Student: The target is an NAD(P)-dependent dehydrogenase of the short-chain alcohol dehydrogenase family, from Rhodococcus.

Target sequence: MLTLDGKIAVVTGALGGMGRAVCERFGAEGATVVGMDWTDEGSELFAKEMAQAGSKFEFRKVDVSSAVEVDEAAEVVAAQYGSIDVLYNNAGLMQLKPILETSNDEWDRILDVNLKSVFLMTRAFAPLMADRSGSIINLSSTGALRAWDSLSVYGAAKAGVIQFSKVAAVEFAPNIRVNVVCPGMIDTPMARGFAAGLPNPETAWETMSQQTVLQRFGQSSEVADLALWLASDQSSFVTGEEIAIDGGSILR

Starting minibinder: MAELILFLNIGSDQYMVYIFRMEDGTYNVAFANPTGYEVFKAKTPEEAIEFLKEKLKDKLPEEEYNKSINEAKEYLEKGKSAKFTYFAF

Co-folded model of the target and the binder:
Amino acid sequence: MLTLDGKIAVVTGALGGMGRAVCERFGAEGATVVGMDWTDEGSELFAKEMAQAGSKFEFRKVDVSSAVEVDEAAEVVAAQYGSIDVLYNNAGLMQLKPILETSNDEWDRILDVNLKSVFLMTRAFAPLMADRSGSIINLSSTGALRAWDSLSVYGAAKAGVIQFSKVAAVEFAPNIRVNVVCPGMIDTPMARGFAAGLPNPETAWETMSQQTVLQRFGQSSEVADLALWLASDQSSFVTGEEIAIDGGSILR
Amino acid sequence: MAELILFLNIGSDQYMVYIFRMEDGTYNVAFANPTGYEVFKAKTPEEAIEFLKEKLKDKLPEEEYNKSINEAKEYLEKGKSAKFTYFAF
Repeated sequence: MLTLDGKIAVVTGALGGMGRAVCERFGAEGATVVGMDWTDEGSELFAKEMAQAGSKFEFRKVDVSSAVEVDEAAEVVAAQYGSIDVLYNNAGLMQLKPILETSNDEWDRILDVNLKSVFLMTRAFAPLMADRSGSIINLSSTGALRAWDSLSVYGAAKAGVIQFSKVAAVEFAPNIRVNVVCPGMIDTPMARGFAAGLPNPETAWETMSQQTVLQRFGQSSEVADLALWLASDQSSFVTGEEIAIDGGSILR
Repeated sequence: MAELILFLNIGSDQYMVYIFRMEDGTYNVAFANPTGYEVFKAKTPEEAIEFLKEKLKDKLPEEEYNKSINEAKEYLEKGKSAKFTYFAF
């Protein structure tokens, strides 16, 4: 039996590395996946790949920081599907900048994309979610759980996602569960590019890997597996939780 | 020690740019997208900027493209730094 068989899942940030992994995993488990991203670059190829894998997938270009675009997307999804079962708020915008170098516009942009977007999407899509088994999964970060320099605004936004999600879990019970995923160091082209820019990339990668208790980076597929469990009925008694998936990095 | 002087997240995780100033005064410019990455070793700020222009050409709305290039120029030409003390992630 496919874990998400017959379910309809909305995934934001769908064309990013972790977003693609979640779309692939949900589609492989029987979901119809509606992917959303700010840009449509690469969306046609990705949709073709999803179809070739036997998955039901469609893509919509949506700026999740725009209330107008979010509300319009919800209207289209409602007209086409009537309801949805899973909302995976994955869209985000990382920033590495010291407090003293961060502009007001950068503050606003980071909060809009990482925090306000979760509010906008939740408000627009929660009314469309199945009465008995809706699941909202919001992407935060270990940056919300531990202090890292140059992550002040990003960390604040991601910590806000955690608290917003706990309130949403209470408000939408018993029909909709709301949970948060907090990834740590995940092996993505972004992480690989960072290491590759350093003088000794292989040593840099090993040094970063040692920051986790498990002594490696996590894989996007591992984050997708957690998202799948939270989306599925197998986690039916889990709501209001934030779950670090970081190989233990925040413990060190 | 190499110093991260600029990080750009462009297009909501569509493109990520890291610019490192190396101890010998050169620059490593790492460019990543959802499927891969590449690093360009620039001898001058101008070479780093030309690489960014080439990689981002026709990839972004004109306003975002210009903002990204102008920010890179500011950091490269003015010697600003985003200095990290917890660099080993």

Tutor: Every structure and outcome here is computed, with no affinity measurement behind it.

Student: The first trial pairs p.Lys83Leu with p.Tyr86Pro in a binder loop. What happens?

Tutor: Affinity is expected to stay about level. Leu83 finds the target's Asp149, where lysine had no stable partner, while Pro86 only grazes the target's Trp148, which tyrosine lay against. Gain and loss may cancel, and neither substitution is kept.

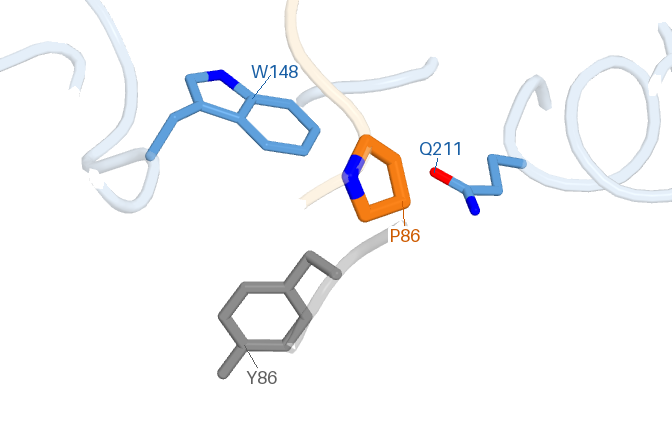
The p.Tyr86Pro site near Trp148 and Gln211, with the old side chain gray, the new one orange and target residues blue. Each close-up shows one of several predicted models, with close polar atoms joined by dashes; only those that persist from model to model count as bonds in the text.

Student: What about p.Asn9Phe with p.Ser12Tyr?

Tutor: Little change in affinity is predicted, so both are dropped. In the first strand, Phe9 trades a hydrogen bond to the target's Met94 backbone for contact with Met94 and Met190. Tyr12, in a loop, reaches the target's Trp38 and Val113 and hydrogen-bonds to Asp63 and Ser65. The binder shifts, without net benefit.

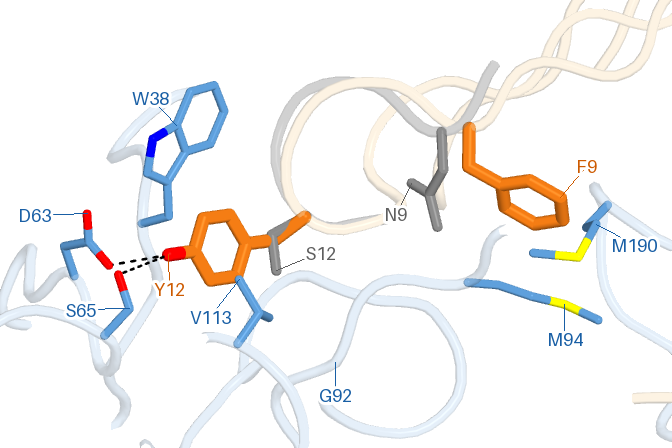
The p.Ser12Tyr and p.Asn9Phe sites with target Trp38, Asp63, Ser65 and Met94.

Student: And p.Asp13Gly?

Tutor: It is expected to leave affinity essentially unchanged and is set aside. Aspartate and glycine both merely skim the target around Leu93, so this loop side chain probably contributes little here.

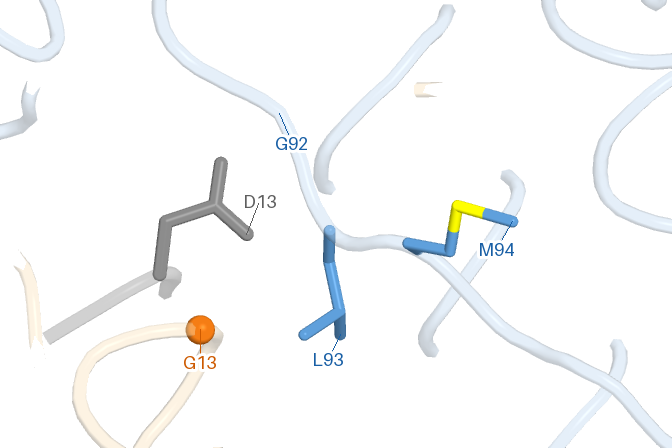
The p.Asp13Gly site beside target Gly92, Leu93 and Met94.

Student: How do p.Tyr75His and p.Tyr86Glu fare together?

Tutor: Predicted affinity is much the same, and neither stays. In the second helix, His75 loses tyrosine's faint contact with the target's Lys97 and Glu101. Position 86 exchanges the target's Trp148 for Gln211, again suggesting that its ring is dispensable in this pose.

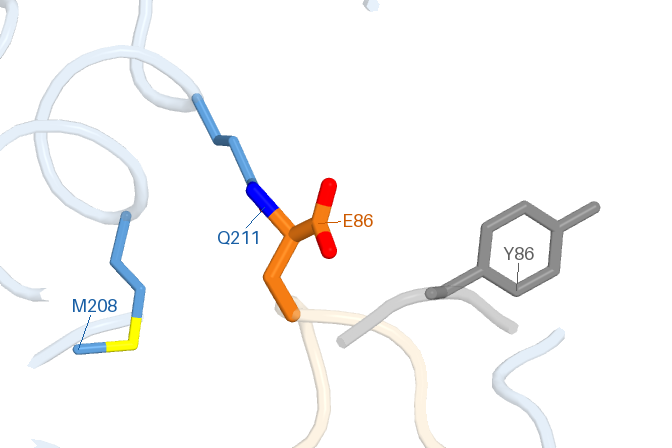
The p.Tyr86Glu site with target Met208 and Gln211.

Student: Next, p.Ala30Thr with p.Ala32Trp, in the third strand?

Tutor: The pair is expected to reduce affinity sharply and is discarded. Both alanines sat lightly against a target helix. Thr30 now presses on its Gly193, and Trp32 on Pro189 and Met190, with a backbone hydrogen bond to Pro189. However, the binder moves, and its Lys59 loses a salt bridge to the target's Glu41. The added bulk may not fit.

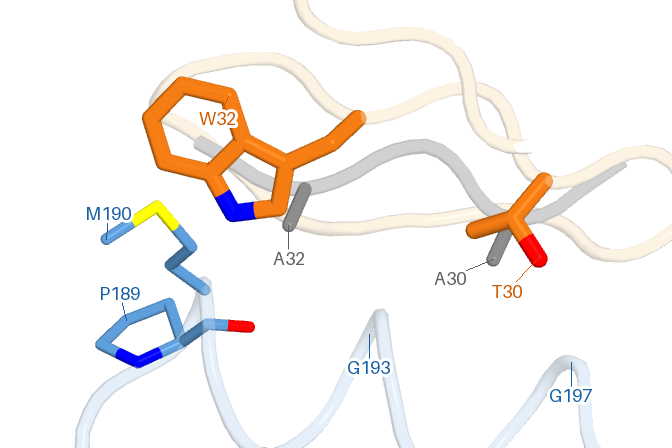
The p.Ala32Trp and p.Ala30Thr sites against target Pro189, Met190, Gly193 and Gly197.

Student: What follows from p.Tyr37Asp and p.Phe89Thr?

Tutor: Reduced affinity is expected, so both are rejected. Tyr37, in the fourth strand, covered the target's Arg192, Gly193 and Ala196, which aspartate scarcely reaches. At the binder's tail, Thr89 gives up contact with the target's Phe194. Losing either ring could be responsible.

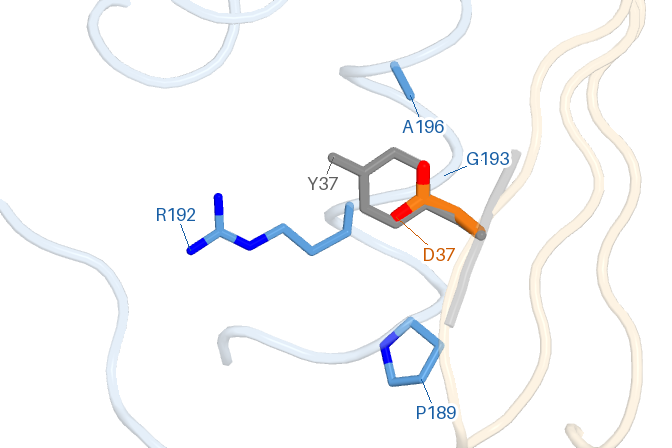
The p.Tyr37Asp site facing target Arg192, Gly193 and Ala196.

Student: And p.Thr85Ser?

Tutor: No appreciable affinity change is expected, and threonine stays. Serine keeps this loop's backbone hydrogen bond to the target's Asp149 but loses the side-chain one, apparently at little cost.

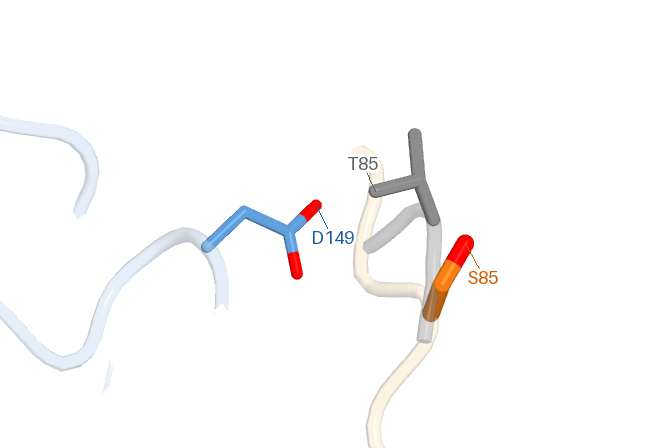
The p.Thr85Ser site beside target Asp149.

Student: What does p.Ala82Ile do in the same loop?

Tutor: It is expected to enhance affinity, and it enters the working design. Alanine hardly reached the target's Leu96 and Pro98, whereas isoleucine nestles against both, plausibly filling a hydrophobic gap. The binder also resettles, bringing its Leu4 and Phe7 against the target's Phe194.

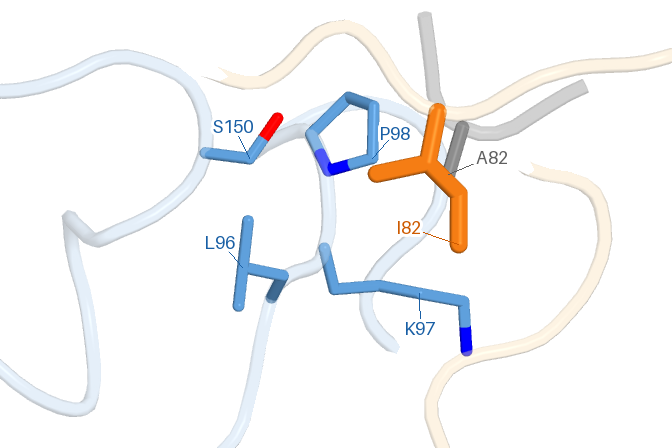
The p.Ala82Ile site with target Leu96, Lys97, Pro98 and Ser150.

Student: On that background, p.Gln14Arg with p.Tyr37Gly?

Tutor: Together they are expected to reduce affinity greatly, and neither is retained. In the second strand, Gln14 touched the target's Leu15 and hydrogen-bonded to its Asp37. Arginine instead forms a salt bridge with Glu41 but approaches the like-charged Arg20. Gly37 abandons the helix surface that tyrosine covered. Both trials removing Tyr37 fare worse, though neither isolates it.

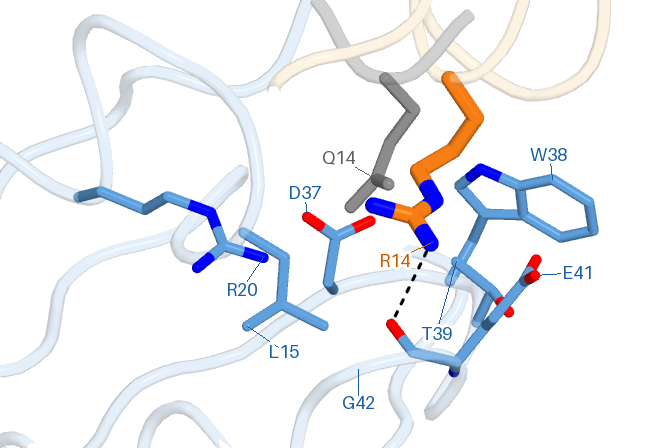
The p.Gln14Arg site among target Leu15, Arg20, Asp37 and Glu41.

Student: How about p.Asn33Thr with p.Thr85Ser?

Tutor: Enhanced affinity is expected, and both join the working design. Position 33, in the third strand, only brushes the target's Pro189 before and after. Ser85 preserves the hydrogen bonds to the target's Asp149 and adds contact with Trp148. Elsewhere, binder Tyr75 gains a hydrogen bond to target Lys97. Serine alone was neutral on an earlier background, so the credit cannot be assigned.

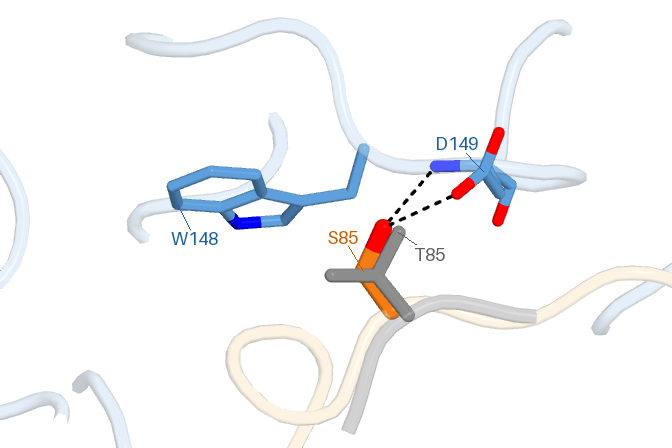
The p.Thr85Ser site with target Trp148 and Asp149.

Student: What comes of p.Asn9Phe with p.Ala88Pro?

Tutor: This combination is expected to reduce affinity and is left out. Phe9 still meets the target's Leu93 but cannot make asparagine's hydrogen bond to the Met94 backbone. Pro88 sits closer to the target's Met94 and Phe194 than alanine did, yet its neighbour Phe87 leaves the target's Trp148.

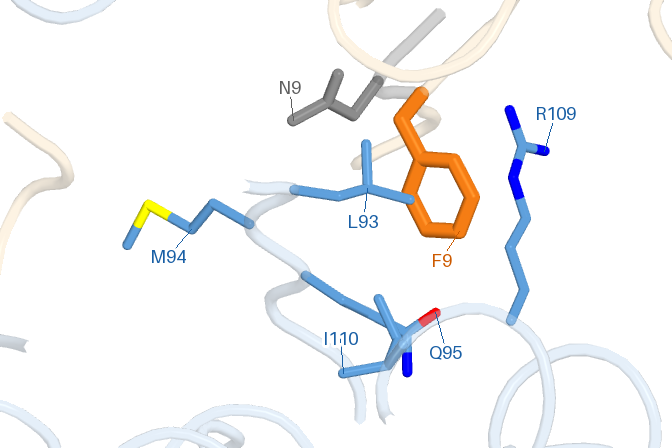
The p.Asn9Phe site near target Leu93, Met94 and Gln95.

Student: And p.Asn9Phe by itself?

Tutor: Affinity is expected to fall, so Asn9 stays. The same hydrogen bond disappears, and binder Phe7 loses the target's Phe194. That bond probably helps seat the strand. In the earlier neutral pairing, Tyr12 or the different pose may have compensated.

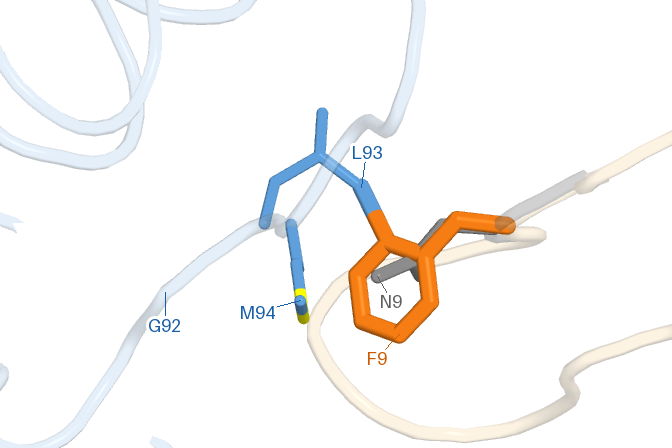
The p.Asn9Phe site beside target Gly92, Leu93 and Met94.

Student: What about p.Phe89Gln?

Tutor: It is expected to reduce affinity and is not adopted. In the working design, Phe89 lies against the target's Leu96, Ala191 and Phe194, with a backbone hydrogen bond to Ile186. Glutamine keeps none of this and makes only glancing contacts. Like the earlier threonine, it seems too polar for this hydrophobic site.

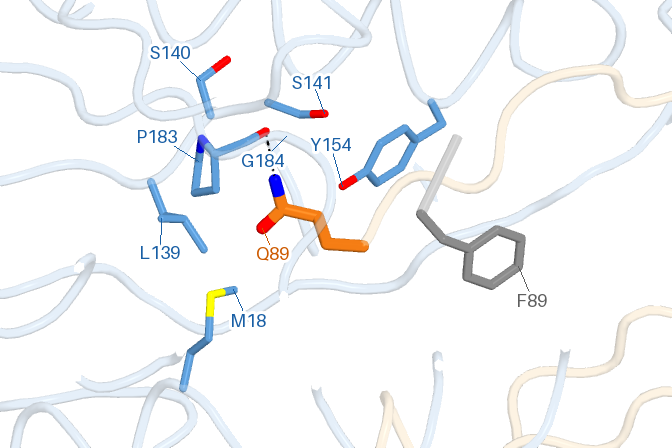
The p.Phe89Gln site near target Met18, Ser140, Tyr154 and Pro183.

Student: And p.Leu4Asn, in the first strand?

Tutor: This is expected to reduce affinity severely, so leucine remains. Leu4 rested on the target's Phe194, while asparagine finds no lasting partner. Binder Phe7 also loses Phe194, and Ala2 leaves the target's Pro199, suggesting that leucine supports a larger hydrophobic cluster.

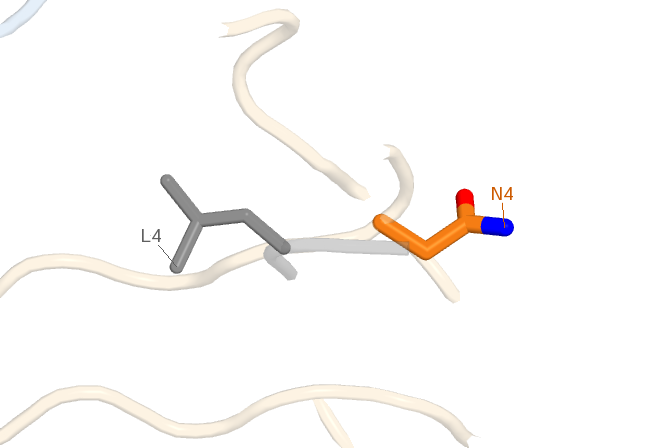
The p.Leu4Asn site, with no target residue close enough to be drawn.

Student: Which design comes out best overall?

Tutor: The one carrying p.Asn33Thr, p.Ala82Ile and p.Thr85Ser. Its modelled interface is confident, and its predicted affinity is far better than the starting design's.

Its sequence is: MAELILFLNIGSDQYMVYIFRMEDGTYNVAFATPTGYEVFKAKTPEEAIEFLKEKLKDKLPEEEYNKSINEAKEYLEKGKSIKFSYFAF

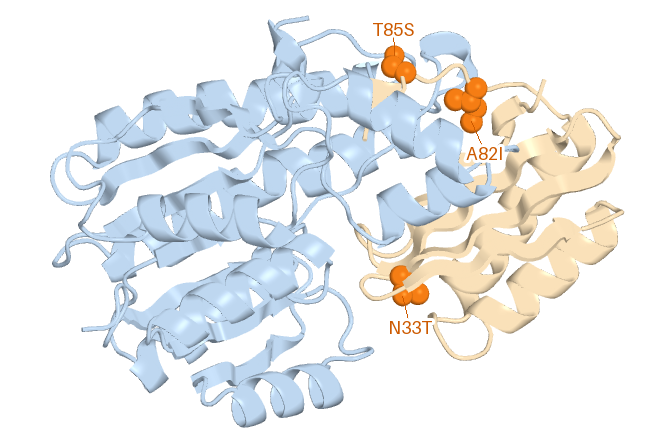
The final complex, with the target pale blue, the binder pale orange and the changed side chains as orange spheres.

Student: So what does this target want from a binder?

Tutor: The predictions favor hydrophobic cover for the target's Phe194, supplied by binder Leu4, Phe7, Tyr18, Phe20, Phe84 and Phe89, and a branched nonpolar residue at 82 against the target's Leu96 and Pro98. They also favor keeping Asn9 for the target's Met94 backbone, a small hydroxyl residue at 85 for Asp149, and probably an aromatic ring at 37 over Arg192, Gly193 and Ala196.

They argue against polar replacements at binder positions 4 and 89, phenylalanine alone at 9, and enlarging 30 and 32 together. Extra contacts appear to help only when the existing interface can accommodate them.